An exposed β-strand edge beside a helix poses a double chemical problem: backbone groups need hydrogen-bond partners, while the surrounding mix of greasy and charged side chains needs a complementary surface. Here a 63-residue minibinder was modelled against such a site on an ATP-binding protein from Streptomyces. All structures and binding effects were computed, and none was checked by experiment.

Target sequence: MRFTSTPRGARLARRLAAVRLDSWGIPYGTDAHDAIVLIVAELTANAVVHGHVPGRDFHLRLHLHADARSTTARAEVTDTRGERVPPRPGAIAPAPEVAESGRGLLLVAGLATRWDWHPRPDGPGKTVWAEYEVQAEPHAHLPHA

Starting binder: MLPVRVRPADGSAVDPEADLTIRYNDEGEIEITLSVRITVTEVSSSGSSRTSTAEFTRRYRFR

Backbone model:
Amino acid sequence: MRFTSTPRGARLARRLAAVRLDSWGIPYGTDAHDAIVLIVAELTANAVVHGHVPGRDFHLRLHLHADARSTTARAEVTDTRGERVPPRPGAIAPAPEVAESGRGLLLVAGLATRWDWHPRPDGPGKTVWAEYEVQAEPHAHLPHA
Amino acid sequence: MLPVRVRPADGSAVDPEADLTIRYNDEGEIEITLSVRITVTEVSSSGSSRTSTAEFTRRYRFR
């Protein structure tokens, strides 16, 4: 089945990420799961919109990192286009003629604990990343039984 | 409700990671390669550590 060109790849990536999050202990139906999946959807849609050329790749990396008090989910989306770069965090203007990518980053800024971007070190393109932090139970330094 | 992984004080860890690569092939189909890697760090009673990794890869194709 062919979908509309935008953001077909992003939609598929979102679904696969949701399965991974559920298997990693962030189950469907939780606020954290929904927030992370929505962040992934926006980041990947941004990459797909700029790459309408067949054969263009984008890469999603999703991982969890835990410390004593929290778990952080990190999503990184890398494209190979050297086109427009996103604004920095805090510089996103709520412009009325907002491009799809600009509107999506407003959502990411509202959901993510932190986000930013950097140029791809190995060639043209950029990585946009976002982290979502989930606090553990408020049992300071006490282990669970 | 959300299971939260707490890193043990000895530095032991289970860290999952997923990589998706999305491309169009020569026939205009979307190909997705999913690689999942789980890194386990084990720390012995002597304080030495050992890291091992399990990986699997799946490929999907969509018209």

Every replacement was made in the binder, and each design was compared with its parent, the best design up to that point.

## Design 1: Asp19

Asp19 to Asn removed a charge from the binder's first strand. The starting binder had no reliable placement on the target, so the aspartate had no assignable partners. Predicted binding was reduced. The variant could not be placed either, leaving no contacts to explain the difference.

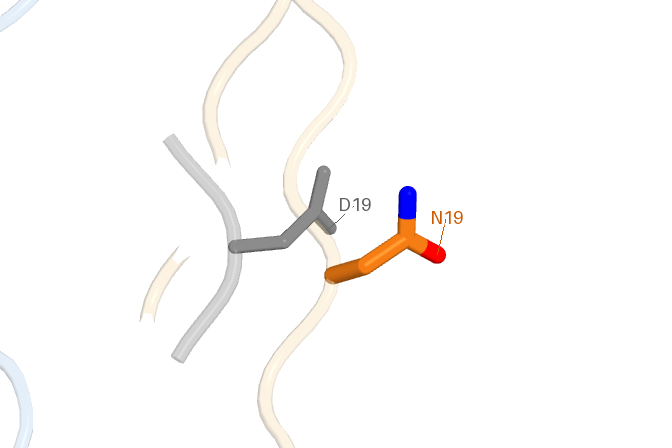
Asp19 to Asn, with the old binder laid onto the new pose, the old side chain gray and the new orange; target residues, blue in other close-ups, are too distant to appear. Throughout, dashed lines are the polar contacts of just the one model drawn; the text counts only contacts that most of the models share.

## Design 2: Leu20

Leu20 to Phe enlarged the next residue along, whose partners were likewise unknown. The modelled interaction got stronger, and this design became the parent. A defined complex emerged, with Phe20 against target Leu16, Ala17 and Leu60 and its backbone hydrogen-bonded to that of Leu60. The ring probably anchored the strand by filling hydrophobic space between the target's helix and sheet.

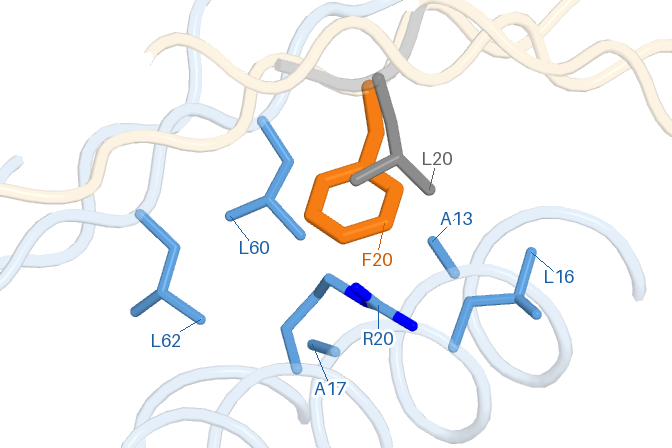
Leu20 to Phe among target Ala13, Leu16, Ala17, Arg20, Leu60 and Leu62.

## Design 3: Ile22

Ile22 to Ala shortened a first-strand residue that lay against target Gly9, Ala13 and Phe58 and paired with the Phe58 backbone. This was predicted to weaken binding greatly, and no dependable complex remained. Alanine can make the same backbone bond, so lost side-chain packing was the likely cause.

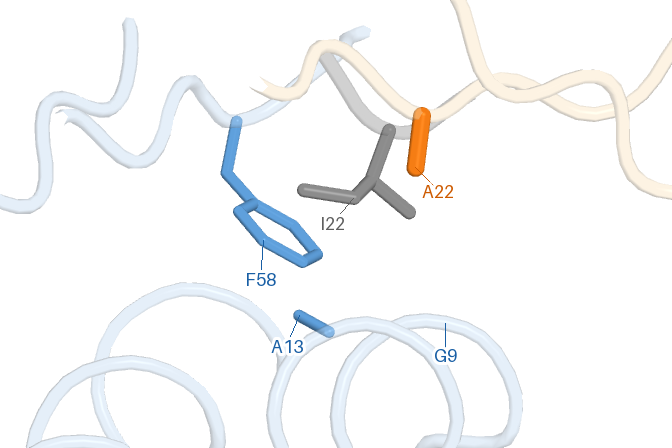
Ile22 to Ala beside target Gly9, Ala13 and Phe58.

## Design 4: Met1, Arg7, Thr21

Met1 to Leu and Arg7 to Phe, both in a loop, accompanied Thr21 to Ser in the first strand. Met1 had no steady partner, Arg7 touched target Ala66 and Asp67, and Thr21 touched target Asp57. Predicted binding was reduced. The binder's position became uncertain, and no single replacement could be blamed.

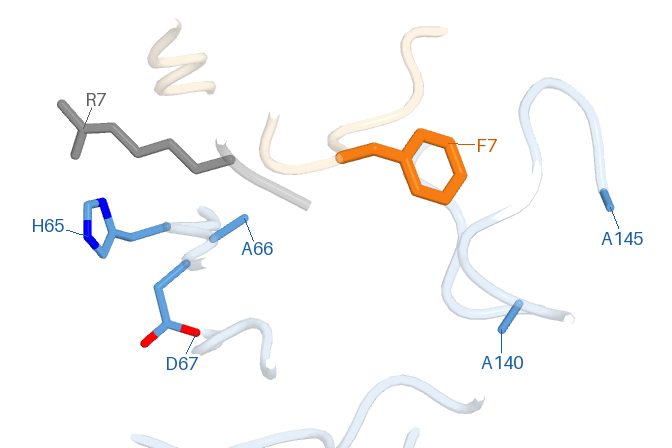
Arg7 to Phe, laid onto the parent's pose, near target His65, Ala66 and Asp67.

## Design 5: Val4, Ala18

Val4 to Lys and Ala18 to Lys changed a loop residue and a strand residue that both touched target Trp24. Ala18 also met target Arg20 and paired with the backbone of target Leu62. The modelled interaction got much weaker and lost its defined geometry. Long, positive side chains may have fitted poorly beside tryptophan and arginine.

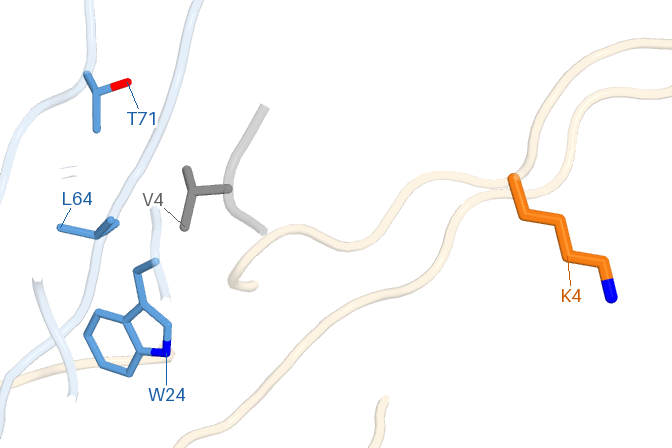
Val4 to Lys, laid onto the parent's pose, near target Trp24, Leu64 and Thr71.

## Design 6: Glu17, Asp26, Arg63

This design combined Glu17 to Lys, Asp26 to Arg and Arg63 to Lys. In the first strand, Glu17 formed a salt bridge with target Arg61 and Asp26 grazed target Pro54, while the terminal Arg63 backbone bonded to target Arg8. The set was predicted to be harmful, and no reliable placement survived. Charge reversal opposite target Arg61 plausibly contributed.

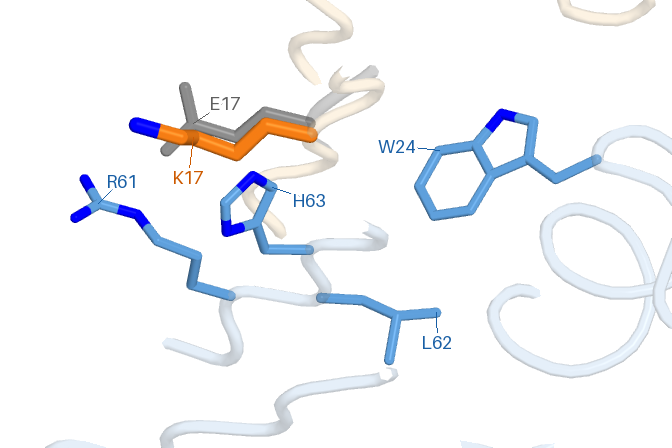
Glu17 to Lys with target Trp24, Arg61, Leu62 and His63.

## Design 7: Asp15, Arg23, Tyr24

Asp15 to Glu, Arg23 to Tyr and Tyr24 to His all lay in the first strand. Asp15 had brushed target Leu64 and His65, Arg23 had touched target Asp57, and Tyr24 had met target His52 and Gly55. Predicted binding was improved, and all three were carried forward. Glu15 hydrogen-bonded to target His65, Tyr23 stayed against Asp57, and His24 made only glancing contacts. Glutamate's longer reach may have helped, though it was not tested alone.

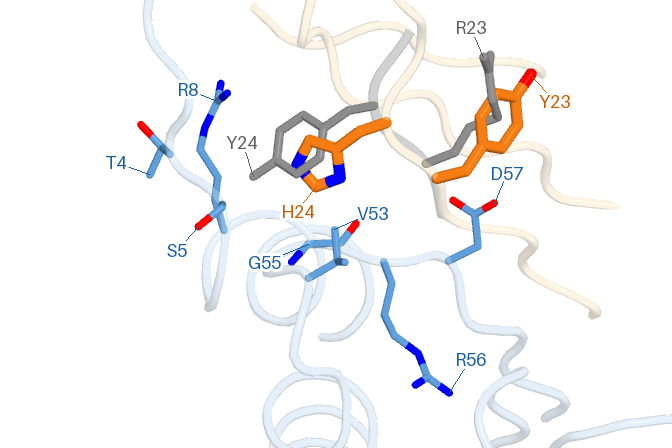
Tyr24 to His and Arg23 to Tyr near target Ser5, Gly55, Arg56 and Asp57.

## Design 8: Glu17, Tyr23, Phe56

Glu17 to Lys came with Tyr23 to Gln and, in the third strand, Phe56 to Gln. The old residues respectively bridged to target Arg61, leaned on Asp57 and grazed Arg20. Predicted binding was sharply reduced, with no settled pose. Repulsion between lysine and target Arg61 was again a possible cause.

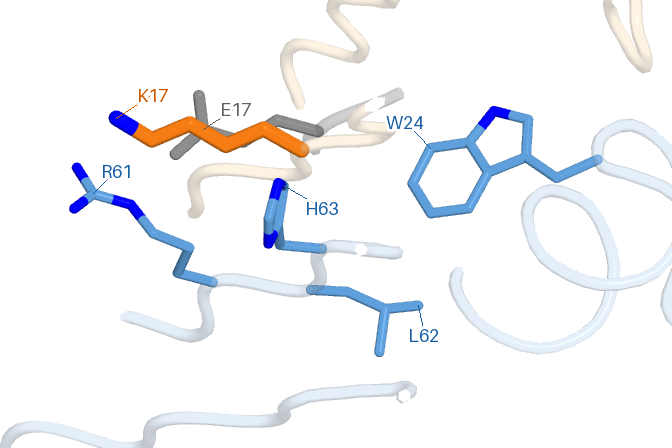
Glu17 to Lys, laid onto the parent's pose, near target Arg61 and His63.

## Design 9: Glu17, Val36, Arg63

Glu17 to Lys was joined by Val36 to Ile and Arg63 to Asn. Glu17 faced target Arg61, second-strand Val36 skimmed target Arg20 and Trp24, and the Arg63 backbone bonded to target Arg8. The modelled interaction got far weaker, and contacts could no longer be assigned. Three losses sharing Lys17 pointed toward the charge reversal without isolating it.

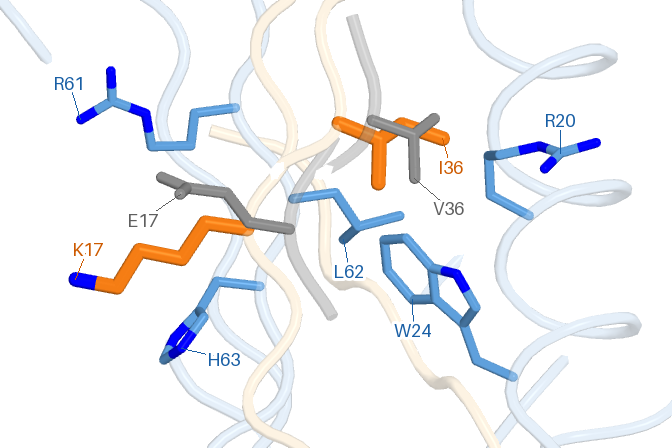
Glu17 to Lys and Val36 to Ile, laid onto the parent's pose, near target Arg20, Trp24 and Arg61.

## Design 10: Leu2, Ala18, Asp19

The replacements were Leu2 to Thr, Ala18 to Val and Asp19 to Asn. Loop residue Leu2 brushed target Gly25, Ala18 sat against target Trp24, and Asp19 hydrogen-bonded to target His59 and salt-bridged to Arg61. Together they were predicted to be very harmful, leaving the complex undefined. Crowding by the branched valine or loss of the aspartate's charge could have been responsible.

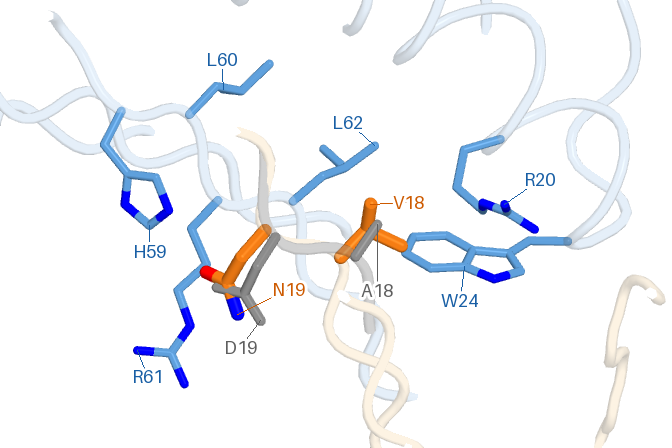
Ala18 to Val and Asp19 to Asn with target Trp24, His59, Arg61 and Leu62.

## Design 11: Pro16, Asp19, Tyr23

Pro16 to Glu, Asp19 to Glu and Tyr23 to Glu made the first strand more acidic. Pro16 had rested on target Trp24 and Leu64, Asp19 had engaged target His59 and Arg61, and Tyr23 had touched target Asp57. Predicted binding was greatly reduced, although a pose persisted. Glu16 hydrogen-bonded to Trp24 but lost the Leu64 packing, Glu19 lost the Arg61 salt bridge, and Glu23 shifted to target Gly55 and Arg56, perhaps repelled by Asp57. These losses apparently outweighed the new contacts.

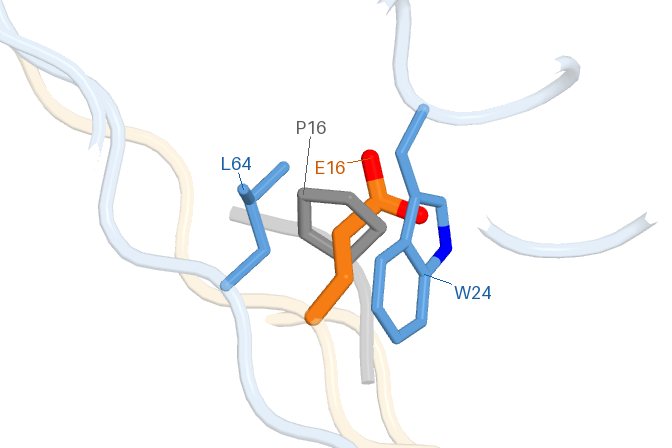
Pro16 to Glu beside target Trp24 and Leu64.

## Design 12: Pro3, Ile22, Ile32

Pro3 to Arg, Ile22 to Ala and Ile32 to Leu altered three packing residues. Pro3, in a loop, touched target Gly25; Ile22 touched target Ala13 and Phe58; and second-strand Ile32 touched target Leu12 and Leu16. The combination was predicted to weaken binding severely, and the binder had no clear placement. Judging from design 3, Ala22 alone could have sufficed.

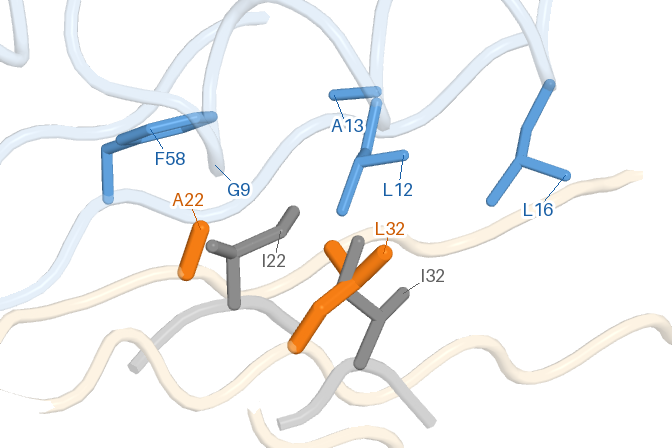
Ile22 to Ala and Ile32 to Leu with target Leu12, Ala13, Leu16 and Phe58.

## Design 13: Arg7, Phe56, Tyr60

Arg7 to Val was combined with Phe56 to Gln and Tyr60 to Ile in the third strand. Arg7 and Phe56 lightly touched target Ala68 and Arg20 respectively, and Tyr60 covered target Leu16. The modelled interaction got much weaker, with no trustworthy pose. Removing two aromatic rings may have disturbed the helix contact or the binder's own fold.

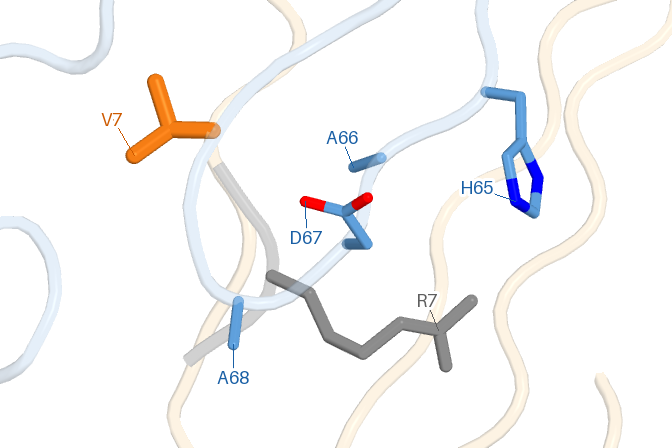
Arg7 to Val, laid onto the parent's pose, near target His65, Ala66, Asp67 and Ala68.

## Design 14: Ser12, Pro16

Ser12 to Glu changed a loop residue without a steady partner, and Pro16 to Ala trimmed the one resting on target Trp24 and Leu64. Predicted binding was essentially unchanged, so the parent stayed. Glu12 skimmed target Ala66 to Ala68, while Ala16 kept the Trp24 contact and the backbone bond to Leu64. The proline ring seemed dispensable.

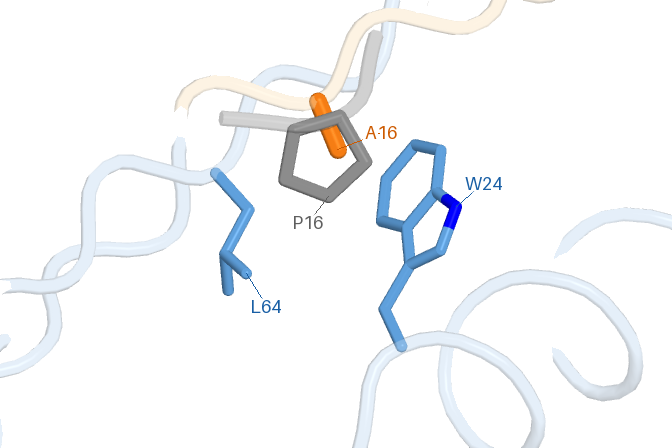
Pro16 to Ala beside target Trp24 and Leu64.

## Design 15: Tyr23

Tyr23 to Arg restored the starting residue where tyrosine lay against target Asp57. This was predicted to be very harmful, and the binder could not be placed reliably. The contacts did not explain it, since arginine beside aspartate would ordinarily look favorable.

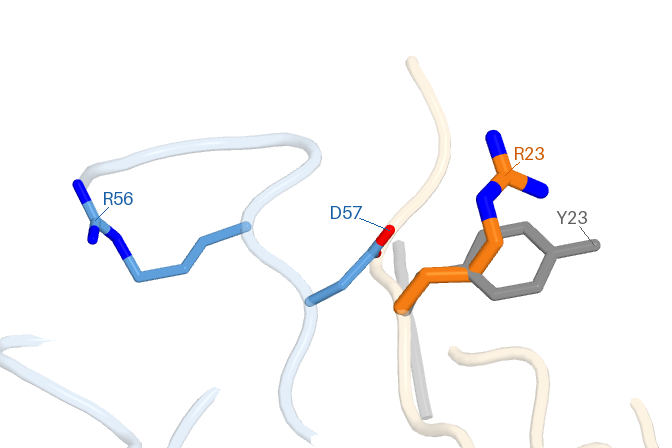
Tyr23 to Arg beside target Arg56 and Asp57.

## Design 16: Pro16, His24, Leu34

Pro16 to Ala returned with His24 to Tyr and Leu34 to Glu. Pro16 touched target Trp24 and Leu64, His24 only brushed target Ser5, Gly55 and Asp57, and second-strand Leu34 grazed target Arg20. The set was predicted to strengthen binding and gave the new parent.

Tyr24 nestled against target Ser5, Thr6, Gly9 and Phe58, with hydrogen bonds to the backbones of Thr6, Gly9 and Gly55. Glu34 formed a salt bridge with target Arg20, and Ala16 stayed on Trp24. The better-filled hollow and the new charge pair were both plausible contributors.

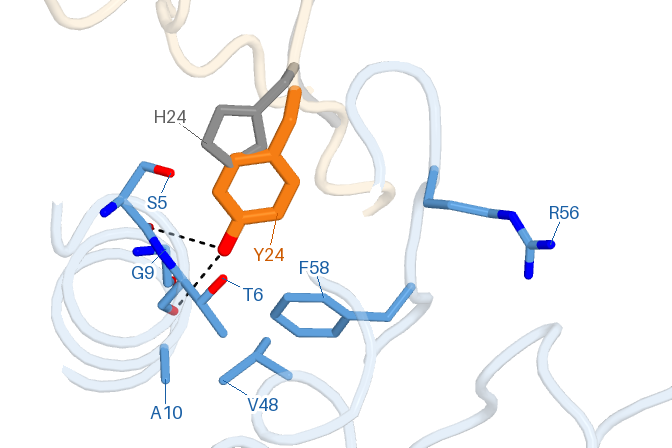
His24 to Tyr among target Ser5, Thr6, Gly9, Val48 and Phe58.

## Design 17: Tyr24, Tyr60, Phe62

Tyr24 to Lys, Tyr60 to Asn and Phe62 to Met replaced three aromatics. Tyr24 lay between the start of the target helix and Phe58, while third-strand Tyr60 and Phe62 covered target Leu16 and Leu12. Predicted binding was strongly reduced. Lys24 hydrogen-bonded to target Ser5 but lost most of the ring's contacts, Asn60 had no steady partner, and Met62 still reached Leu12. Lost hydrophobic packing was the likely cost.

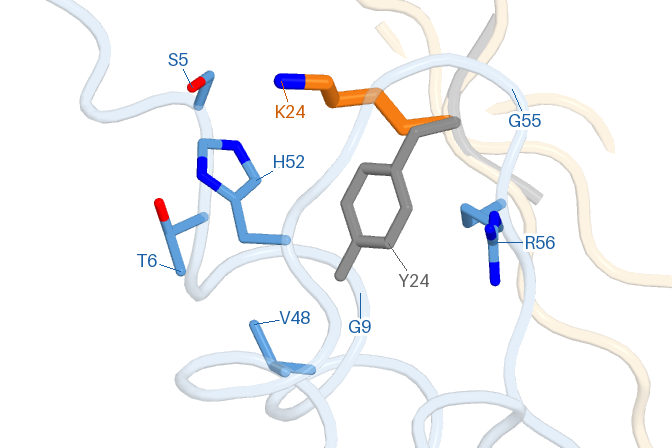
Tyr24 to Lys near target Ser5, Thr6, Gly9 and Gly55.

## Design 18: Tyr23, Asn25

Tyr23 to Arg was paired with Asn25 to Gln in the first strand. Tyr23 now touched target Gly55 and Asp57, while Asn25 had no lasting contact. The modelled interaction got stronger, and both replacements were kept. Arg23 salt-bridged to Asp57 and hydrogen-bonded to the Gly55 backbone, Gln25 grazed target Pro54, and the backbones of binder Gly28 and Phe62 gained bonds to target Arg8. Given design 15, arginine's value seemed to depend on context, perhaps on Tyr24 or Gln25 positioning the strand.

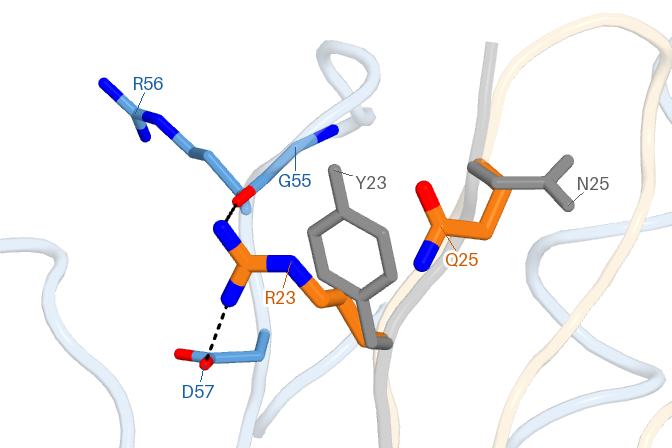
Tyr23 to Arg and Asn25 to Gln beside target Gly55, Arg56 and Asp57.

## What the predictions favored

Design 18 was the best overall, with predicted binding far stronger than at the start.

Final binder: MLPVRVRPADGSAVEAEADFTIRYQDEGEIEITESVRITVTEVSSSGSSRTSTAEFTRRYRFR

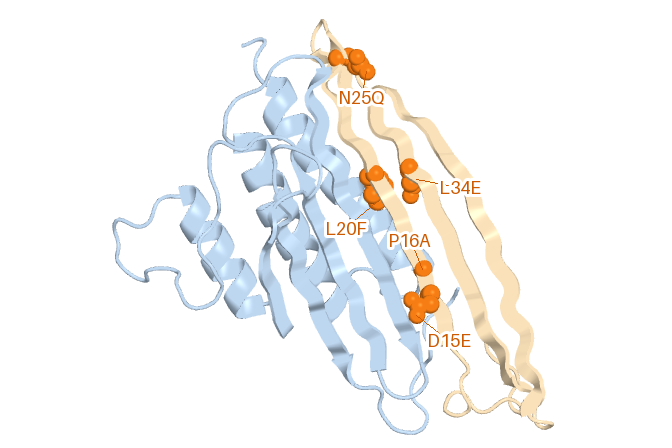
The final complex, with the target pale blue, the binder pale orange and side chains differing from the start as orange spheres.

The predictions favored a binder strand, residues 14 to 24, paired backbone to backbone with the target edge from Ala66 to Gly55. Its helix-facing side called for bulky hydrophobic side chains at Phe20 and Ile22, the two choices best supported by single replacements. Tyr24 extended that row, although histidine was tolerated, and compact nonpolar residues at 16 and 18 suited target Trp24. Binder Ile30, Ile32, Tyr60 and Phe62 covered target Leu12 and Leu16.

Around this core, the favored designs matched polar partners, though the evidence came mostly from combined replacements. Binder Glu15 met target His65, Glu17 and Asp19 met target Arg61 and His59, and Glu34 met target Arg20. Arg23 opposite target Asp57 was favored only in a suitable setting.

The predictions argued against shrinking Ile22, placing lysine opposite target Arg61 or beside Trp24, and stripping several aromatics from the helix-facing surface. New hydrogen bonds did not appear to repay lost packing.